# Reading a nanobody interface, edit by edit

An arginine on one of the target's strands faces the first binding loop of the starting nanobody, offering both a positive charge and a long hydrocarbon stem. The target is a transcriptional regulator from Bifidobacterium crudilactis, possibly just one domain of it.

Target sequence: MTSSEDYVTYVMDQARGPWALRQRKMFGDFMVYVNDRPILLLCDDQTFVKIVPQLDGLMKDAACAAPYAGAKKHYILDVDDAEHVRRVLSVLEPITPLPKARKRRT

Starting nanobody: QVQLVESGGGLVQAGDSLRVSCAGSGFDVDLATNGWFRQAPGKEREFVASIDIFVDIEYADSVRGRFTISRDNAESMMYLQMNSLKPEDTAVYYCAAALRIPSNPRVPSYYSYWGQGTQVTVSS

Folding the sequences together gives this model.
Amino acid sequence: MTSSEDYVTYVMDQARGPWALRQRKMFGDFMVYVNDRPILLLCDDQTFVKIVPQLDGLMKDAACAAPYAGAKKHYILDVDDAEHVRRVLSVLEPITPLPKARKRRT
Amino acid sequence: QVQLVESGGGLVQAGDSLRVSCAGSGFDVDLATNGWFRQAPGKEREFVASIDIFVDIEYADSVRGRFTISRDNAESMMYLQMNSLKPEDTAVYYCAAALRIPSNPRVPSYYSYWGQGTQVTVSS
């Protein structure tokens, strides 16, 4: 239990860059947001990012796996390589939608 | 305790628009895969639309271009905007949630939580 929270802290440290980071707990998992965009899924002390063509080069040697049974396959991110993590986040941040459209009230 | 409650169904004419809503409690709606399904009398429940935790959206071919799924985590709401309604859209509409990322969001068995449904009736 405590090792999963230690893992989230480690991943957040490795993902530091010119963006705001925050995390939210899910049932047994964590989502890490980069500038409010949901990008890193942390499950069983592994870090997953979605498979998109924009990552083909950066992730050409990465393992792919489903984070849990019945899930879509994702790239497994090597969080021990902070420069690699920052490069991946630089690609994903501008192409990942915000969770909701801006709502205007008058 | 996760709960989903649909609202906004009703009787409309063909060509009309209608927005159905789903109130979620016990979870954050943007941290789940949210789905809309529908079931007409005597038919199997069919997929309508989904949006996952990465904001990836899918639609059934029969509704693409007419229906729009959205959500608002601050209000704990999921929405289905239905435009250009047809009599064949008549069904009970169900809101569903999966607290994971299903490999196929079109399959009802991947969703653990369901609302009771709201009736949409489209007369010709």

All structures and outcomes here are computed predictions, untested by experiment. Numbering runs sequentially along each chain, without an antibody numbering scheme.

That arginine is R24, and it pairs with the binder's D28 and D30 in CDR1. CDR2 lies against target M26, M31, P38 and their neighbours, while CDR3 follows the target loop around Y68 and G70. Each round edits the binder and is compared with the reference, the best design so far.

## Round 1: L31->I and F54->I

Problem: What happens when isoleucine goes into both CDR1 and CDR2?

Solution: The design ranks worse and is set aside. In the reference, L31 rests on target R24 and M26, and F54 on target M31, P38, I39 and H74. The variant has no reliable pose. Isoleucine branches close to the backbone and may fit less well, but either edit could be responsible.

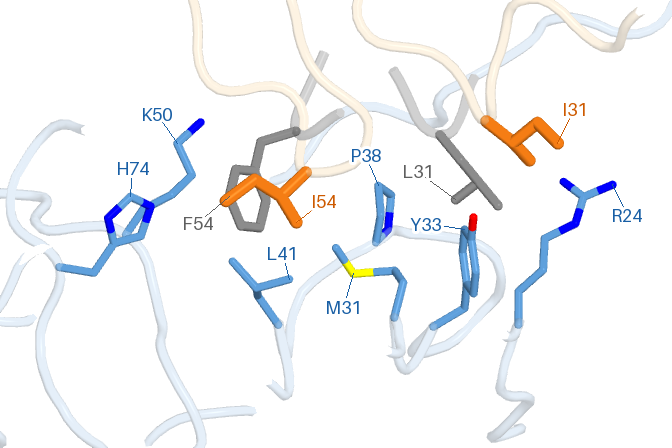
L31->I and F54->I near target R24, M31, P38 and H74, with old side chains gray, new ones orange and target residues blue. Throughout, dashed lines are the polar contacts of just the one model drawn; the discussion ignores those that don't recur across predictions.

## Round 2: I53->P and S103->A

Problem: How does the binder fare with proline in CDR2 and alanine in CDR3?

Solution: Predicted affinity increases, and this becomes the reference. P53 keeps isoleucine's contact with target M26 but gives up target M31. A103 preserves the backbone hydrogen bond to target G70 and adds packing on A71, while binder Y110 reaches G70. A stiffer CDR2 or a less polar side chain at 103 could explain the gain.

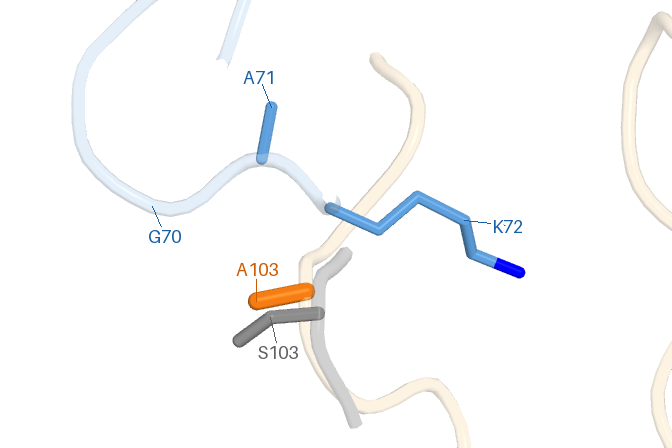
S103->A beside target G70, A71 and K72.

## Round 3: L31->Y and R100->W

Problem: What do aromatic rings do at these CDR1 and CDR3 positions?

Solution: The variant ranks far lower, so the reference stays. L31 lies on target R24 and M26, and R100 on target Y68, but after the edits the model cannot place the binder with confidence. One or both rings may be too bulky.

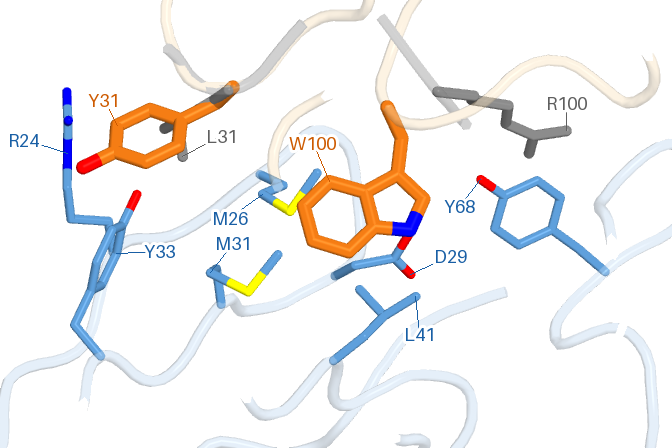
L31->Y and R100->W, laid onto the earlier design's pose, near target R24, M26, D29 and Y68.

## Round 4: L31->A and I101->L

Problem: Does it matter if we shorten a CDR1 side chain and move a branch in CDR3?

Solution: By the model, this design is less likely to bind, and it is dropped. A31 touches target M26 and F27 but lacks leucine's contact with R24. L101 keeps the backbone hydrogen bond to target Y68, while binder Y110 leaves G70. Lost packing is a plausible cause, though the edits are not separated.

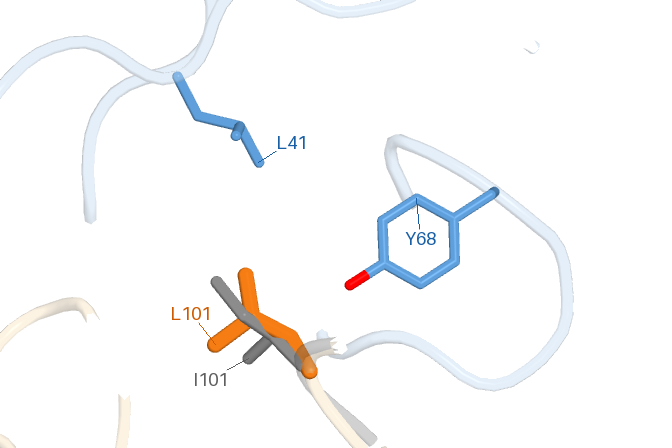
I101->L near target L41 and Y68.

## Round 5: N104->D

Problem: What does a negative charge do at this CDR3 position?

Solution: The ranking is about the same, and the reference is unchanged. Neither asparagine nor aspartate makes lasting contact with the target, so the charge presumably has no partner.

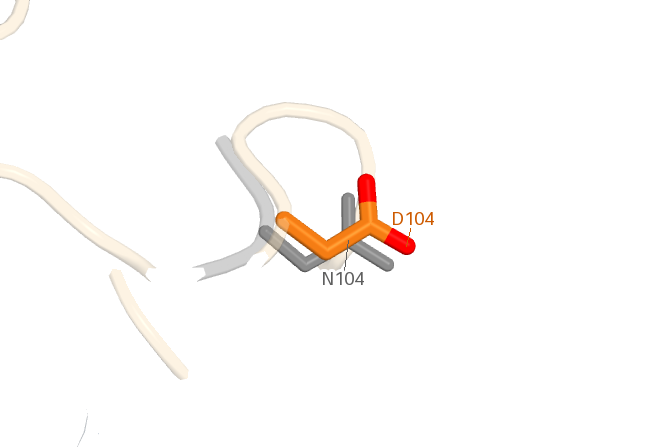
N104->D, with no target residue close enough to be drawn.

## Round 6: L31->Q and R100->T

Problem: What follows from neutral, polar side chains in CDR1 and CDR3?

Solution: Predicted affinity holds roughly level, and the edits are not kept. Q31 covers target R24 and M26 as leucine does, adding a hydrogen bond to the K25 backbone. T100 only grazes target Y68 and A71, whereas arginine packs against Y68. A gain and a loss may cancel, or both may be minor.

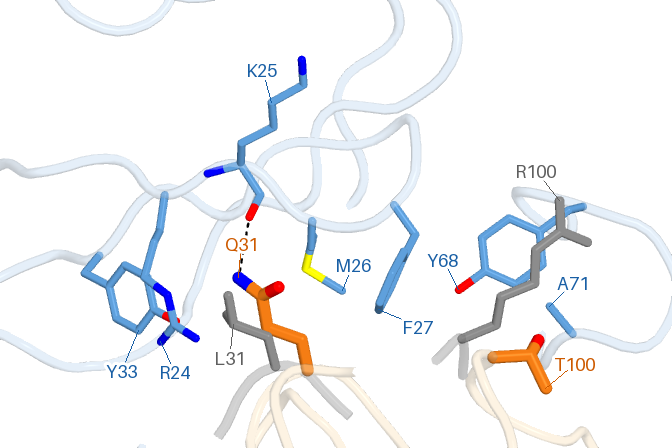
L31->Q and R100->T near target R24, K25, M26, Y68 and A71.

## Round 7: D28->W and A103->W

Problem: How does tryptophan fare in both CDR1 and CDR3?

Solution: The design ranks far worse and is discarded. In the reference, D28 forms a salt bridge with target R24, and A103 sits against target G70 and A71. No dependable pose remains. Removing the charge or crowding the close backbone approach could each account for this.

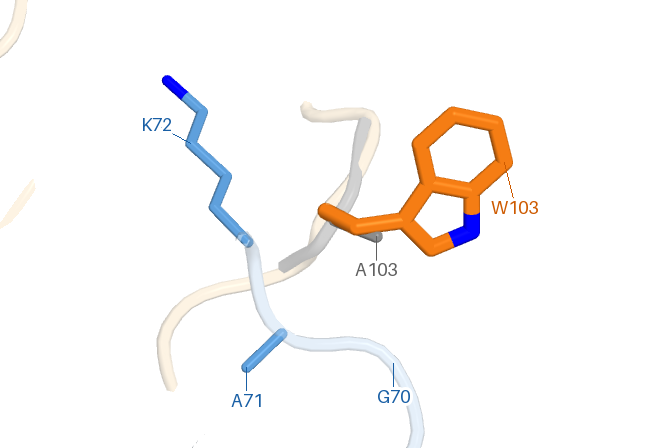
A103->W beside target G70, A71 and K72.

## Round 8: L31->Y and E58->Y

Problem: What if tyrosine at 31 comes with another in CDR2?

Solution: Predicted affinity decreases, leaving the reference in place. Y58 hydrogen-bonds to target K72, which glutamate only brushes. However, Y31 keeps target M26 without R24, binder P53 loses M26, and binder Y110 loses G70. A new hydrogen bond apparently need not outweigh lost packing.

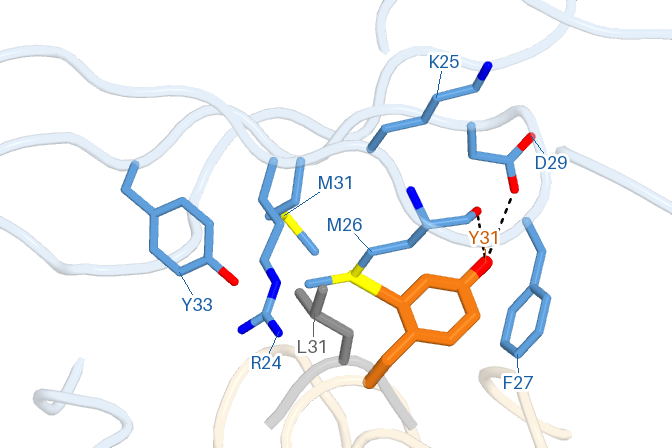
L31->Y near target R24, M26 and F27.

## Round 9: V55->P and D56->W

Problem: How does CDR2 respond to proline and tryptophan side by side?

Solution: This variant is far less likely to bind, by the model, and is not carried forward. V55 rests on target P38 and P97, and D56 pairs with target K50. With the edits, the pose becomes uncertain. Proline may distort the loop, and tryptophan cannot supply the salt bridge.

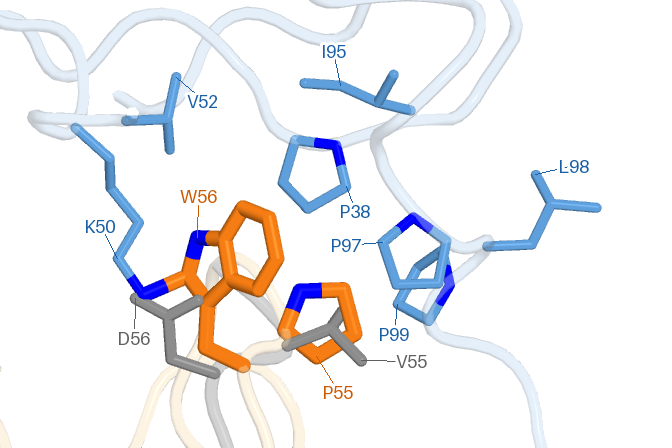
V55->P and D56->W near target P38, K50 and P97.

## Round 10: V55->M and P102->I

Problem: What comes of methionine in CDR2 and isoleucine in CDR3?

Solution: The design ranks higher and takes over as the reference. M55 keeps valine's contacts with target P38 and P97 and extends to L98 and P99, a nonpolar surface suited to a long, flexible side chain. I102, like proline, only skims target G70 to K72.

Elsewhere, binder D52 and D56 gain salt bridges to K72 and I101 packs against it, while F54 loses P38 and Y110 loses G70. Either edit could drive this rearrangement.

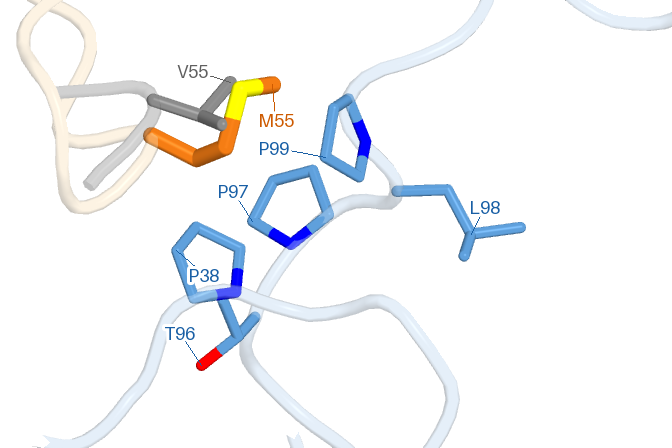
V55->M beside target P38 and the stretch from T96 to P99.

## Round 11: D30->A

Problem: What is the effect of removing one CDR1 carboxylate?

Solution: Predicted affinity falls, so D30 stays. Its salt bridge with target R24 gives way to a faint alanine contact, and binder L31 also loses R24, although F54 regains target P38. This isolated edit suggests that the charge helps seat CDR1.

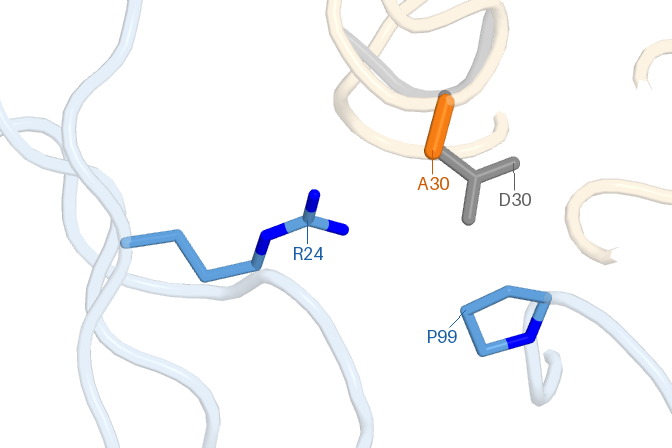
D30->A near target R24 and P99.

## Round 12: F54->Y and A103->P

Problem: What do a hydroxyl in CDR2 and a proline in CDR3 change?

Solution: The variant ranks lower, and the reference holds. Y54 hydrogen-bonds to target H74 and reaches P38 and K50, but leaves phenylalanine's partners I39 and L41. P103 packs on target G70 yet, having no amide hydrogen, cannot donate a backbone hydrogen bond, and the bond disappears. Binder D52 and D56 also lose K72. Any of these losses may matter.

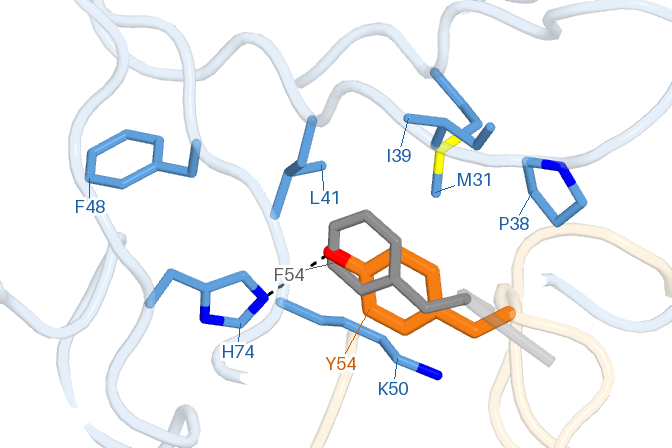
F54->Y among target M31, P38, I39, L41, K50 and H74.

## Round 13: P53->I and F54->I

Problem: How do neighbouring isoleucines fare in CDR2?

Solution: Predicted affinity drops sharply, and neither edit is kept. I53 touches target M26 just as proline does. I54 retains target M31 and I39 but loses L41 and H74, and binder R100 loses a salt bridge to target D29. New contacts with target T96, A71 and K72 do not compensate. Isoleucine may be too short at 54, though it is never tested alone.

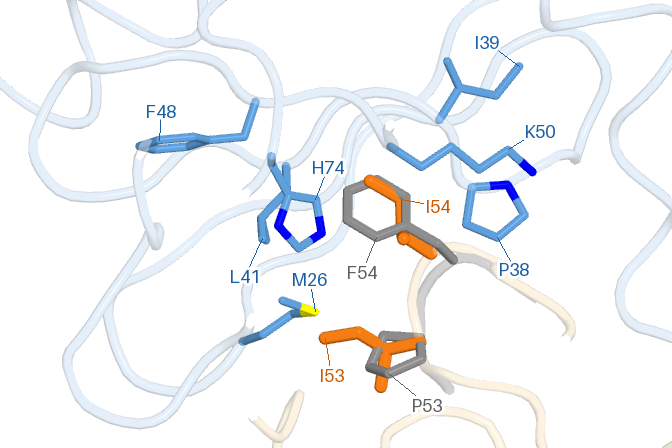
P53->I and F54->I near target M26, I39, L41 and H74.

## Round 14: L31->M

Problem: What does straightening this CDR1 side chain do?

Solution: The ranking barely moves, so leucine remains. Methionine lies on target R24 and M26 just as leucine does. Together with the glutamine result, this suggests that medium-length side chains without branching near the backbone are tolerated here.

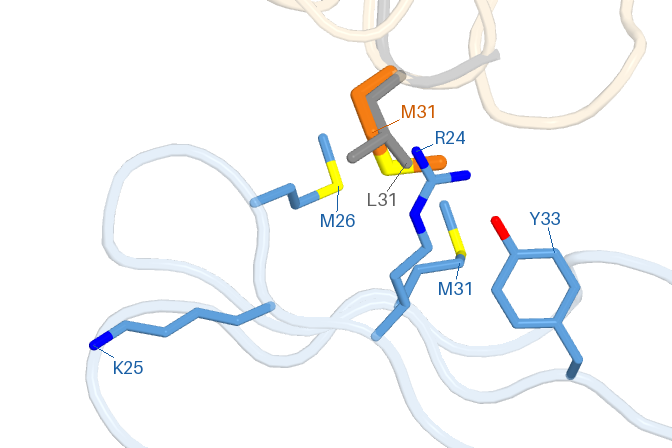
L31->M near target R24, K25 and M26.

## Round 15: F54->M

Problem: What happens when the CDR2 ring becomes a flexible chain?

Solution: The design ranks better and becomes the reference. M54 keeps target M31, I39 and L41, gives up H74, and adds L40 and V49. Binder D56 now packs on target K50, E58 pairs with K72, and I101 meets A71. This edit stands alone, so it earns the credit. Methionine probably follows these hydrophobic strands better than a rigid ring or a short branched chain.

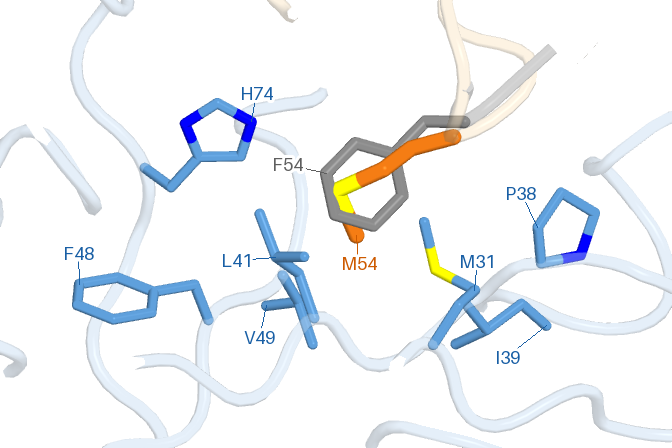
F54->M among target M31, I39, L41, V49 and H74.

## Round 16: M54->F and M55->V

Problem: What if both CDR2 methionines return to their starting residues?

Solution: By the model, binding becomes less likely, and the methionines stay. F54 trades target L40 and V49 for P38, K50 and H74. V55 lacks methionine's packing on target T96 and its backbone hydrogen bond to K50. Binder D52 and E58 lose K72, and I101 loses A71. The result agrees with round 15 but does not isolate position 55.

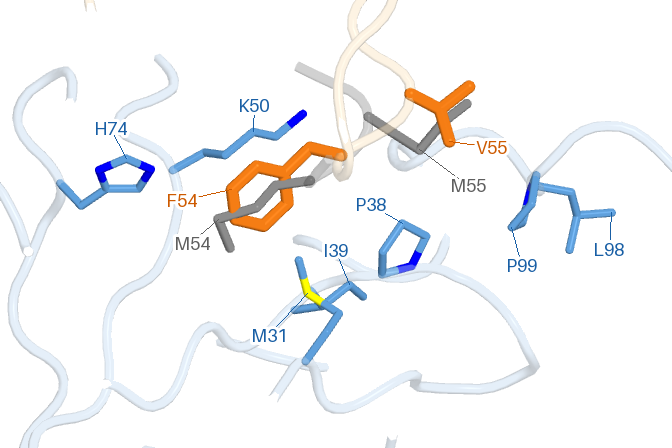
M54->F and M55->V near target M31, P38, I39, K50 and P99.

## The final design

The best design comes from round 15 and carries I53->P, F54->M, V55->M, P102->I and S103->A. It ranks far better than the start, with a confidently predicted interface.

Final sequence: QVQLVESGGGLVQAGDSLRVSCAGSGFDVDLATNGWFRQAPGKEREFVASIDPMMDIEYADSVRGRFTISRDNAESMMYLQMNSLKPEDTAVYYCAAALRIIANPRVPSYYSYWGQGTQVTVSS

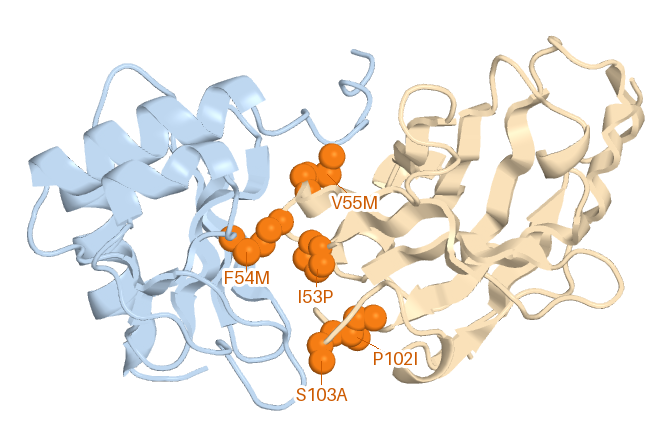
The final complex, with the target pale blue, the binder pale orange and side chains that differ from the start as orange spheres.

## What this target wants

In CDR2, the predictions favor flexible hydrophobic side chains: M54 against target M31, I39 to L41 and V49, and M55 against P38, T96, P97 and P99. Binder P53 accompanies them, and acidic D52, D56 and E58 pair with target K72.

In CDR1, they favor D28 and a medium-length residue at 31 beside target R24. D30 is also worth keeping, although its salt bridge is not among the final contacts.

In CDR3, they favor backbone hydrogen bonds from I101, I102 and a small residue at 103 to target Y68, K72 and G70, respectively. Binder R100 pairs with target D29 and packs on Y68.

The clearest thing to avoid is removing the charge at binder position 30. Designs with isoleucine or tyrosine at 54, alanine, isoleucine or tyrosine at 31, proline at 55 or 103, or tryptophan at 28, 56, 100 or 103 also rank lower, but those warnings all rest on paired edits.